# An antibody Fv against a mixed polar and aromatic face of CutA

A surface that mixes carboxylates, aromatic rings and exposed backbone poses an awkward problem: a binder has to cover the nonpolar parts while replacing the water it strips from the polar ones. The site here, on the cation tolerance protein CutA from Candidatus Roizmanbacteria, was such a surface. All structures and binding outcomes below were predicted by computer, not measured.

Target sequence: MILIYITCQSVEQAKQIGRHLLEKRLCACVNIFDHMMPMYWWPPKEGKISEDSEVVLLIKTLEEKFDEIERQVKKLHTDSTPCIFSIKVDRVSKQYYEWIKGEIV

Starting Fv: VH: EVKLVESGGGLVQPGGSLKLSCATSGFRFNYYSMYWVRQNSEKRLEWVAFIDAIGSETFYADIVKGRFTISRDNAKNTLYLQMSRLKSEDTAMYYCTRSNKRHYTTPSDNVQFADWGQGTLVTVSA VL: DIQMTQTTSSLSASLGDRVTISCRASQDIDGDLNWYQQKPDGTVKLLIFYASFLHSGVPSRFSGSGSGTDYSLTISNLEQEDIATYFCQQSYSGPPTFGGGTKLEIL

Backbone model:
Amino acid sequence: MILIYITCQSVEQAKQIGRHLLEKRLCACVNIFDHMMPMYWWPPKEGKISEDSEVVLLIKTLEEKFDEIERQVKKLHTDSTPCIFSIKVDRVSKQYYEWIKGEIV
Amino acid sequence: EVKLVESGGGLVQPGGSLKLSCATSGFRFNYYSMYWVRQNSEKRLEWVAFIDAIGSETFYADIVKGRFTISRDNAKNTLYLQMSRLKSEDTAMYYCTRSNKRHYTTPSDNVQFADWGQGTLVTVSA
Amino acid sequence: DIQMTQTTSSLSASLGDRVTISCRASQDIDGDLNWYQQKPDGTVKLLIFYASFLHSGVPSRFSGSGSGTDYSLTISNLEQEDIATYFCQQSYSGPPTFGGGTKLEIL
């Protein structure tokens, strides 16, 4: 099982992406965390740190779904190079994992 | 509120020049690629020019290459279109538009013209 | 360049009607199609992106569908404020290109 970490510019976008992935049975659950403040270098090579107000979309799914989720998210996302990466889950409760597998095609 | 206000349109003779401006507010200008889109008297919409968020890449419609120059001043939150060697077919309402895509974009890579100004009219006539 | 065709240039309907506006691409565009509304005063707004997703703040009576080369915009429960010209636009390949528009009038 993996968690896919995605940042979005708004709750509305995070919901839109999350609903789309659930409807395609690419994941069993998404968590949306509002009020995330990224700090990052922008514009490139100008020595300036930008701050924004953003949202974390966390996707609970199977390892083999990453590539298709990335492809779908890139179509909808409002960043040209969106933040998308996975975290491998070391251990998961058995009944929860069976539920996740059962909801994904 | 995202606000885009075009200015600098007017009547000009063939072969003449104009410089259009688009004053922007309500968003972080240096985060977004910007476009010019025009609408002719037949109401046809046509993409004209693209500039990325930092001004490092520009692209033009073939029909305006070599005659038009898109630029931006990120300190003034202003987009520009320098038009030269104007032709009668350049007569149109010129719209400043903002991409829905933040940071690095290309002119054709899943572009949405998310925000539009009111337009500024350019008339090229003898 | 990819050509976008809206064969219906003008359409009349009554308040409360359901109308469908068609758009055809000269090649497969893999759903990379947007819809815009231009009001009579010239104001342009994005309605639908990537064929079927509503842009922020757009009423749910607007919907988009289609795939490949054939796309449509549907307006349910037509309201007076829906008097406008509707344009499709592709961003799949080459320069972004627009359809010729469909003017919607309410009887």

Numbering is sequential along each chain, without an antibody scheme. Binder residues are marked VH or VL, and unmarked residues belong to CutA.

In the starting model, CDR-H3 lay along the target loop from His77 to Ser80, CDR-H1 and CDR-H2 met Trp42 and its neighbours, and VL faced the helices carrying Gln16 and Lys75. Each candidate was built from and compared with the reference, meaning the best design so far.

## CDR-H3 and the loop around Thr78

The first candidate combined VH N30P, VH R102L and VL S56F. VH Arg102 had formed salt bridges with Asp52, Glu54 and Asp79, the VH Asn30 backbone had hydrogen-bonded to Trp42, and VL Ser56 to Glu12. Computed binding fell sharply. No reliable pose emerged, so the cause was uncertain, although leucine would be a poor partner for clustered carboxylates.

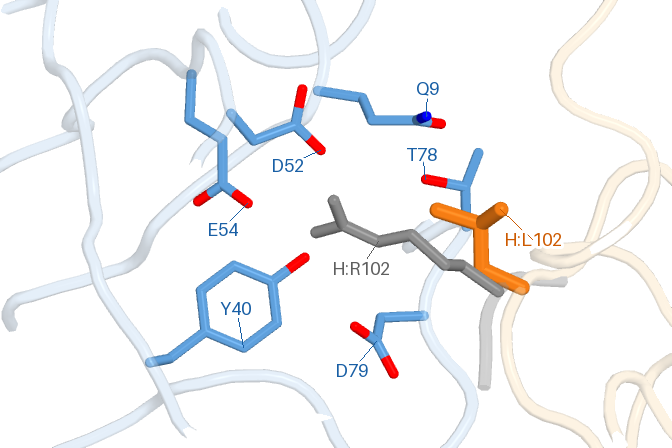
VH R102L, with the old side chain in gray, the new one in orange and target residues, including Asp52, Glu54 and Asp79, in blue. Only one of the repeated predictions is pictured each time, with dashes for its possible hydrogen bonds; the discussion ignores those that don't recur across predictions.

Next came VH N100R, Y104T and T105L. VH Tyr104 had rested against Trp42 and Pro44, while VH Asn100 only grazed Thr78 and VH Thr105 grazed Ser80. This candidate was predicted to bind more tightly and became the reference. VH Arg100 lay against Thr78 and bonded to the Leu76 backbone, VH Thr104 added a side-chain hydrogen bond to Ser80, and VH Leu105 found no lasting partner. Better polar pairing may have outweighed the lost aromatic packing.

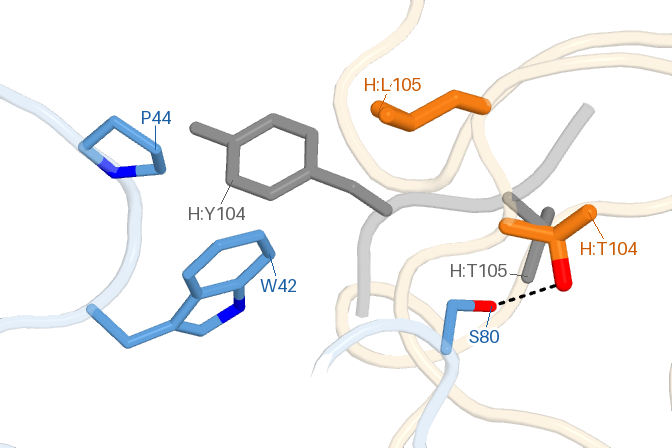
VH Y104T and T105L beside Trp42, Pro44 and Ser80.

VH Y31D, VH K101Q and VL Y50D followed. VH Tyr31 had covered Trp42 and bonded to Tyr40 and Asp52, VH Lys101 had bonded to the Lys74 and His77 backbone, and VL Tyr50 had leaned on Lys75. Computed binding went down. VH Asp31 bonded to Trp42 but sat near Asp52, VH Gln101 kept the His77 bond, and VL Asp50 scarcely reached Lys75. Charge repulsion and lost packing were both plausible causes.

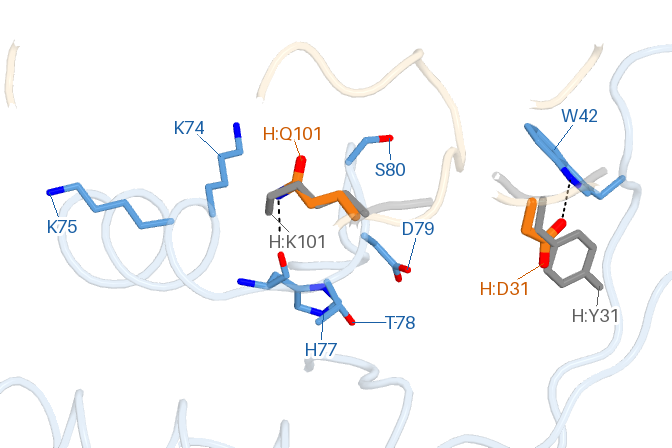
VH K101Q and Y31D with Trp42, Lys74, His77 and Thr78.

## CDR-L2 and the target helices

Another candidate carried VH R28H with VL F53L and L54F. VH Arg28 had paired with Asp52 and the Glu51 backbone, VL Phe53 had covered Gln16, His20 and Leu76, and the VL Leu54 backbone had bonded to Gln16. The prediction was weaker binding. That backbone bond survived, but VH His28 lost steady contact and VL Leu53 reached only Leu76. The shorter side chains probably gave up more than new contacts elsewhere, including a VL Asp30 salt bridge to Arg71, could repay.

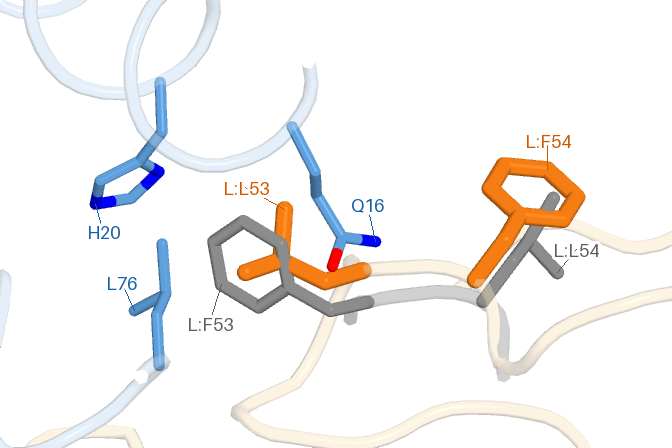
VL F53L and L54F facing Gln16, His20 and Leu76.

VH Y32Q, at a residue that just brushed Gln9, was tried with VL L54M and S56L, at the partners of Gln16 and Glu12 respectively. Computed binding declined. VL Met54 kept the backbone bond, VL Leu56 merely rested against Glu12, and VH Gln32 made no stable contact. Replacing a hydroxyl with hydrocarbon beside a carboxylate may have hurt, as may the accompanying separation of VH Tyr31 from Asp52.

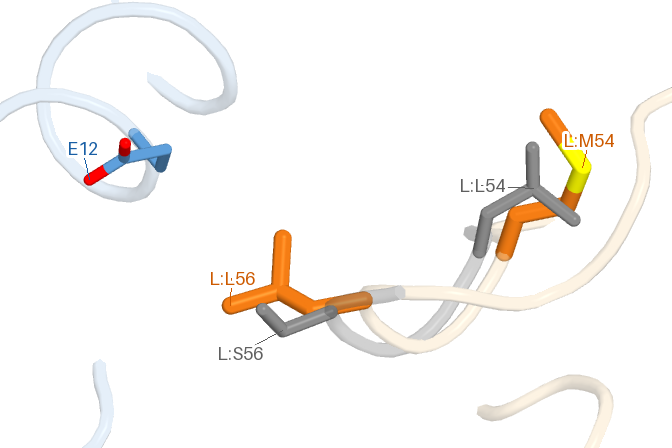
VL L54M and S56L near Glu12.

## The acidic cluster and its surroundings

VH N30G, K101T and R102A altered the residues that engaged Trp42, the Lys74 and His77 backbone, and the acidic cluster, respectively. The candidate was predicted to bind more weakly. VH Ala102 retained backbone bonds to Thr78 and Ser80 but no salt bridges, VH Thr101 lay along Thr78 to Ser80, and VH Gly30 hardly met Trp42. Lost charge pairing was a likely contributor.

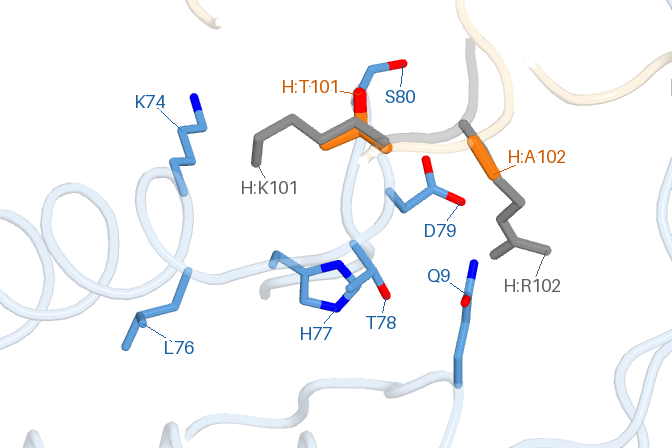
VH R102A and K101T with Gln9, Lys74 and His77 to Ser80.

The pair VH N30A and R102G revisited the Trp42 bond and the same salt bridges. Here computed binding dropped steeply. VH Ala30 only skimmed Trp42, VH Gly102 kept part of the backbone pairing, and VH Tyr31 let go of Asp52. Besides removing the charge, glycine may have loosened the loop.

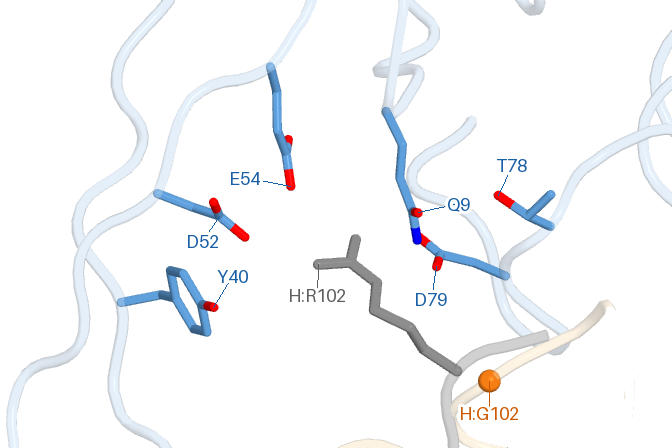
VH R102G among Gln9, Asp52, Glu54 and Asp79.

VH R100T replaced the arginine lying against Thr78 and bonded to the Leu76 backbone, while VL F49Y changed a framework residue at the fringe of Gln16 and Leu76. Weaker binding was predicted. VH Thr100 made only glancing contact. VL Tyr49 bonded to Gln16, but the bonds from VL Leu54 and VL Ser56 disappeared, so either mutation could have been responsible.

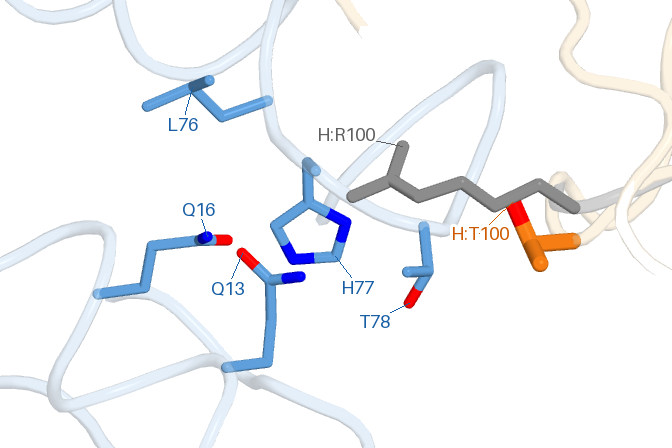
VH R100T near Leu76, His77 and Thr78.

VH Y31F, VH R102M and VL F49R changed the tyrosine bonded to Tyr40 and Asp52, the arginine in the acidic cluster, and the phenylalanine near Gln16. Computed binding went down a long way. VH Phe31 and VH Met102 still packed against the target but lacked their predecessors' polar side-chain contacts, and VL Arg49 bonded to Gln16 as VL Leu54 released it. Nonpolar bulk apparently could not stand in for charge among the carboxylates.

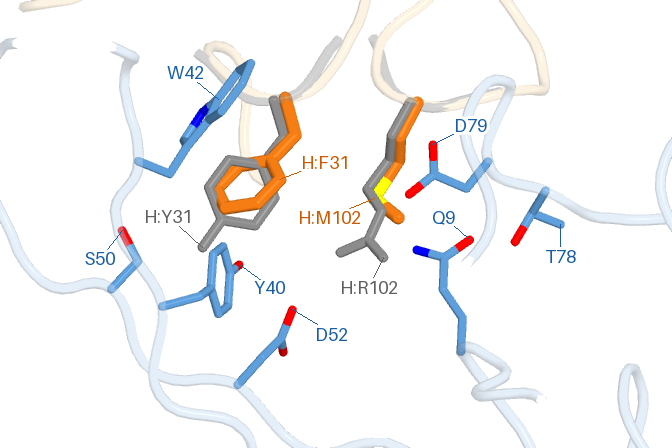
VH R102M and Y31F with Tyr40, Trp42, Asp52 and Asp79.

The next candidate had VH Y31K, VH K101Y and VL F49N. The old residues had engaged, in turn, Tyr40, Trp42 and Asp52; Lys74, His77 and Thr78; and, faintly, Gln16 and Leu76. Predicted binding was essentially unchanged, and the reference stood. VH Lys31 still touched Trp42 and VH Tyr101 touched Thr78, while VL Asn49 stayed peripheral. New contacts from VH Thr104 and VH Leu105 to Thr81 may have offset the missing hydrogen bonds.

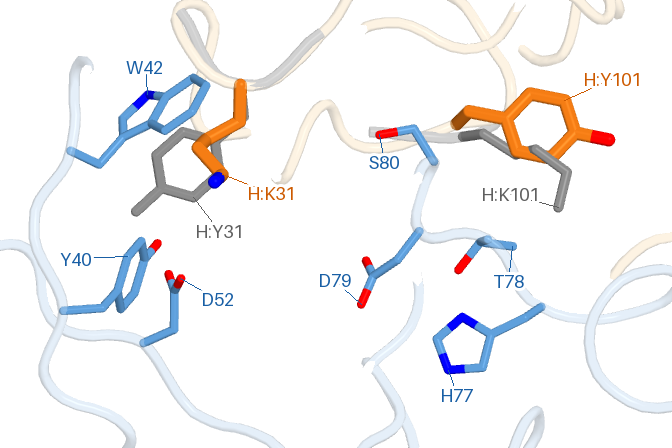
VH K101Y and Y31K with Tyr40, Trp42, His77 and Thr78.

VH K101I and N110D replaced side chains that bonded to the target backbone, the former at Lys74 and His77 and the latter at Lys75, and VL L54F came with them at the Gln16 contact. Computed binding held about level, so these were not kept. VH Ile101 spread over Thr78 to Ser80, VH Asp110 disengaged, and VL Phe54 preserved the backbone bond. Packing seemed able to substitute for hydrogen bonding at VH position 101.

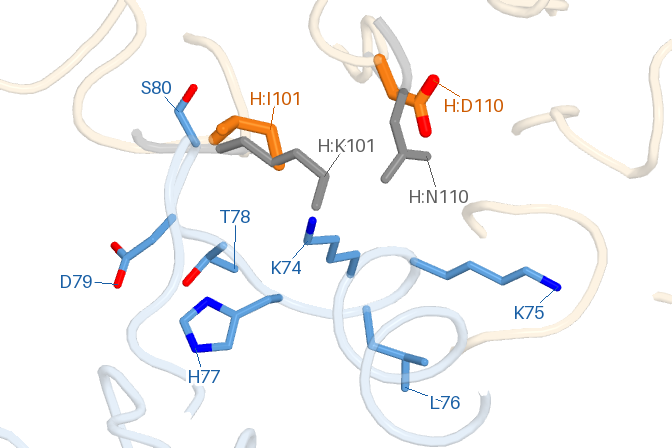
VH K101I and N110D along Lys74 to Ser80.

## The rings of Tyr40, Trp42 and His20

VH H103F changed a histidine resting on Trp42, and VH N110L the asparagine bonded to the Lys75 backbone. Computed binding went up, and both mutations entered the reference. VH Phe103 contacted Tyr40, Trp42 and Asp79, whereas VH Leu110 only brushed Lys74, and VH Tyr31 shifted from Asp52 toward Tyr40. Fuller coverage of the aromatic patch was the likeliest explanation, although neither mutation was tested alone.

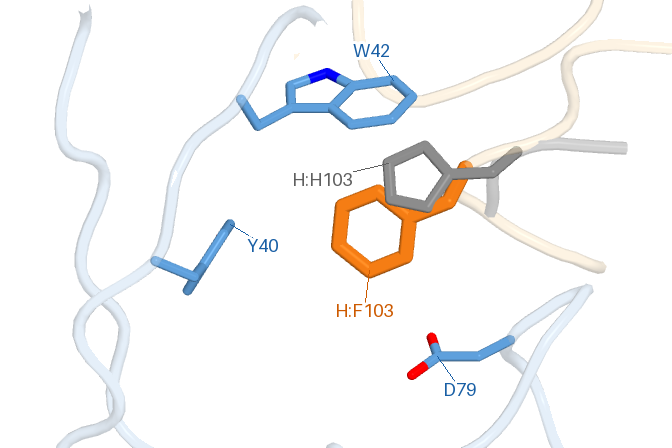
VH H103F against Tyr40, Trp42 and Asp79.

In VL, F53H was combined with S93T and P95R. VL Phe53 had been lying on His20 and Leu76, and the CDR-L3 residues had no persistent target contact. Tighter binding was predicted, making this the new reference. VL His53 kept the packing and added a hydrogen bond to His20, while VH Arg100 and VH Thr104 gained contacts. A ring with polar atoms plausibly suited this spot. The CDR-L3 positions remained out of contact, but could have acted indirectly.

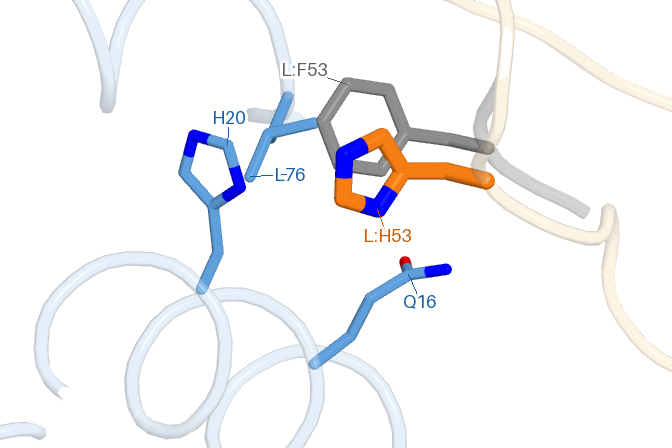
VL F53H beside Gln16, His20 and Leu76.

VH I54T, VH F103G and VL A51T came next. VH Ile54 had touched Pro44, VH Phe103 had covered the aromatic patch, and VL Ala51 had no regular partner. The candidate was predicted to bind far more weakly. VH Thr54 still met Pro44 and VL Thr51 stayed clear, but VH Gly103 left the patch nearly untouched and VH Arg100 lost contacts. Removing the ring was probably the main cost.

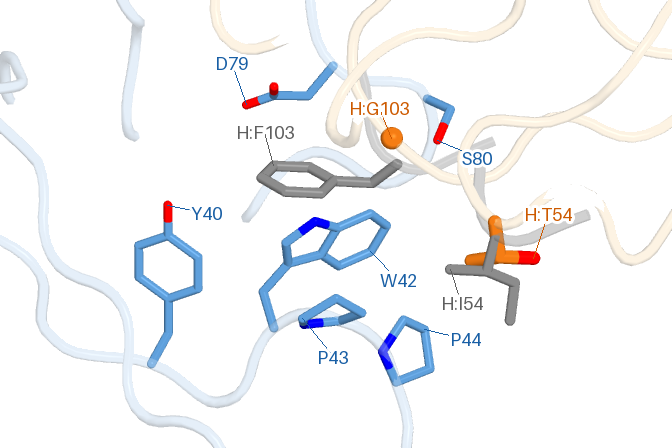
VH F103G and I54T with Tyr40, Trp42, Pro44 and Asp79.

## CDR-H1 and the flanks of CDR-H3

VH R28H, VH Y31F and VL H53N replaced the arginine paired with Asp52, the tyrosine now bonded to Tyr40 and Ser50, and the histidine bonded to His20. A large fall in computed binding followed. VH His28 hardly reached Asp52, VH Phe31 kept only Trp42, and VL Asn53 kept only Leu76. The polar losses at these separate sites probably added up.

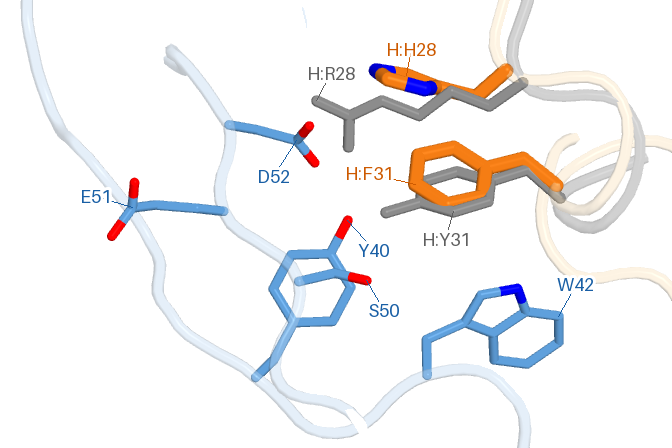
VH Y31F and R28H with Tyr40, Trp42, Ser50 and Asp52.

VH R100Y changed the arginine bonded to the Leu76 and His77 backbone, and VL L54I the backbone partner of Gln16. Computed binding decreased. VL Ile54 kept its bond, and VH Tyr100 held Leu76 and Thr78 but not His77. Bonds from VH Arg102 and VH Thr104 to Ser80 were also lost, suggesting that the arginine had helped to seat the loop.

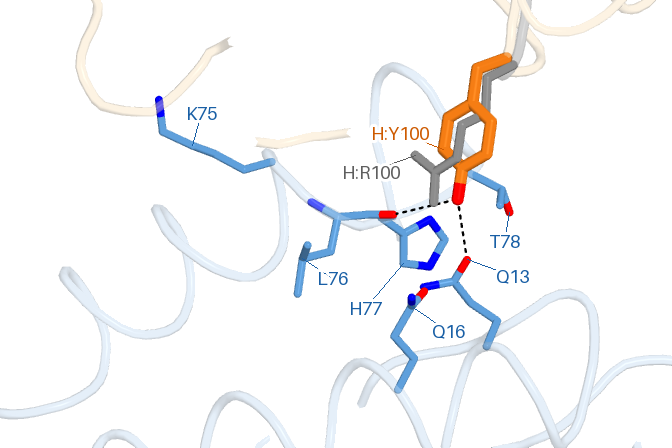
VH R100Y beside Leu76, His77 and Thr78.

VL L54I, at the Gln16 contact, appeared again with VH Y31R and T104G. VH Tyr31 had engaged Tyr40, Trp42 and Ser50, and VH Thr104 had bonded to Ser80. This candidate was predicted to bind more weakly. Yet VH Arg31 kept most of those contacts and added a salt bridge to Asp52, while VH Gly104 and VL Ile54 made backbone bonds. The contacts did not readily explain the result.

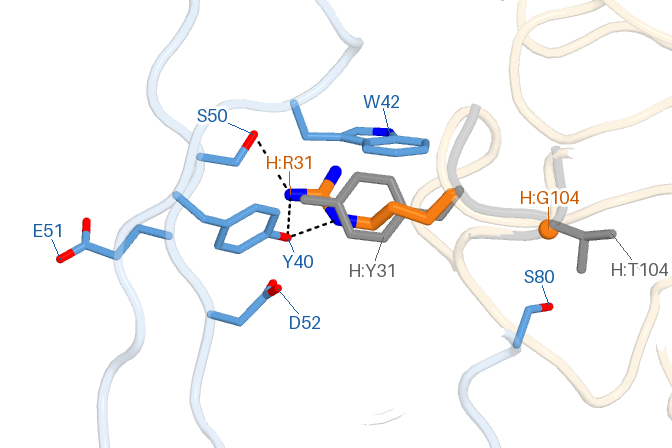
VH Y31R and T104G with Tyr40, Trp42, Asp52 and Ser80.

VH R28N, K101R and R102S replaced the arginines facing Asp52 and the wider acidic cluster, along with the lysine bonded to the Lys74 and His77 backbone. Computed binding was much lower. VH Asn28 disengaged, VH Arg101 packed without those backbone bonds, and VH Ser102 hydrogen-bonded to Asp79 in place of the salt bridges. A neighbouring arginine apparently could not supply the missing charge pairing.

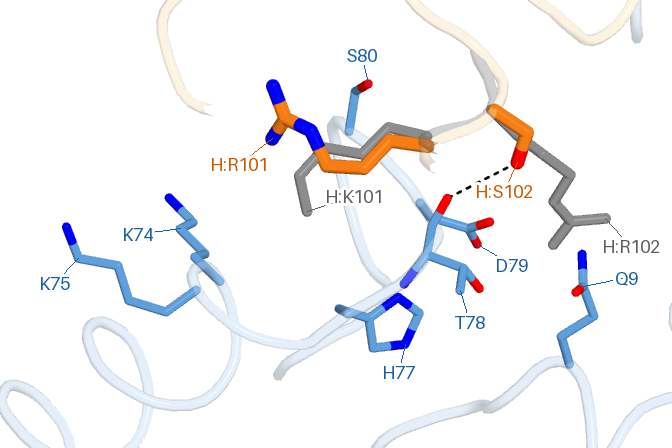
VH R102S and K101R with Gln9, Lys74 and His77 to Ser80.

## The whole interface

The best design carried VH N100R, H103F, Y104T, T105L and N110L, with VL F53H, S93T and P95R. It was predicted to bind far more tightly than the starting Fv, through a confidently modelled interface. In this model VH Leu105 rested on Trp42 and Pro44, and VH Leu110 on Lys75.

Final Fv: VH: EVKLVESGGGLVQPGGSLKLSCATSGFRFNYYSMYWVRQNSEKRLEWVAFIDAIGSETFYADIVKGRFTISRDNAKNTLYLQMSRLKSEDTAMYYCTRSRKRFTLTPSDLVQFADWGQGTLVTVSA VL: DIQMTQTTSSLSASLGDRVTISCRASQDIDGDLNWYQQKPDGTVKLLIFYASHLHSGVPSRFSGSGSGTDYSLTISNLEQEDIATYFCQQSYTGRPTFGGGTKLEIL

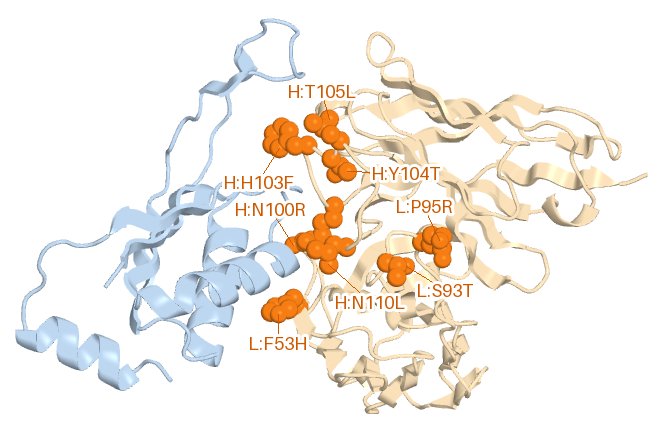
The final complex, with CutA in pale blue, the Fv in pale orange and side chains that differ from the start as orange spheres.

The predictions favored arginine at VH 102 facing Asp52, Glu54 and Asp79, supported by VH Arg28 at Asp52 and VH Arg100 along the target backbone. Every candidate that removed one of these lost computed binding, though always alongside other mutations. They also favored phenylalanine at VH 103 over Tyr40 and Trp42, a hydrogen-bonding ring at VL 53 beside His20, and small hydroxyl side chains at VH 104 and VL 56.

VH 101 tolerated tyrosine or isoleucine, and VL 54 made its backbone bond with each side chain tried. Tyrosine remained the safest choice at VH 31, where only the lysine candidate held level. The changes to avoid, on these predictions, were neutral replacements for the arginines, added negative charge near Asp52, and glycine in the contacting stretch of CDR-H3.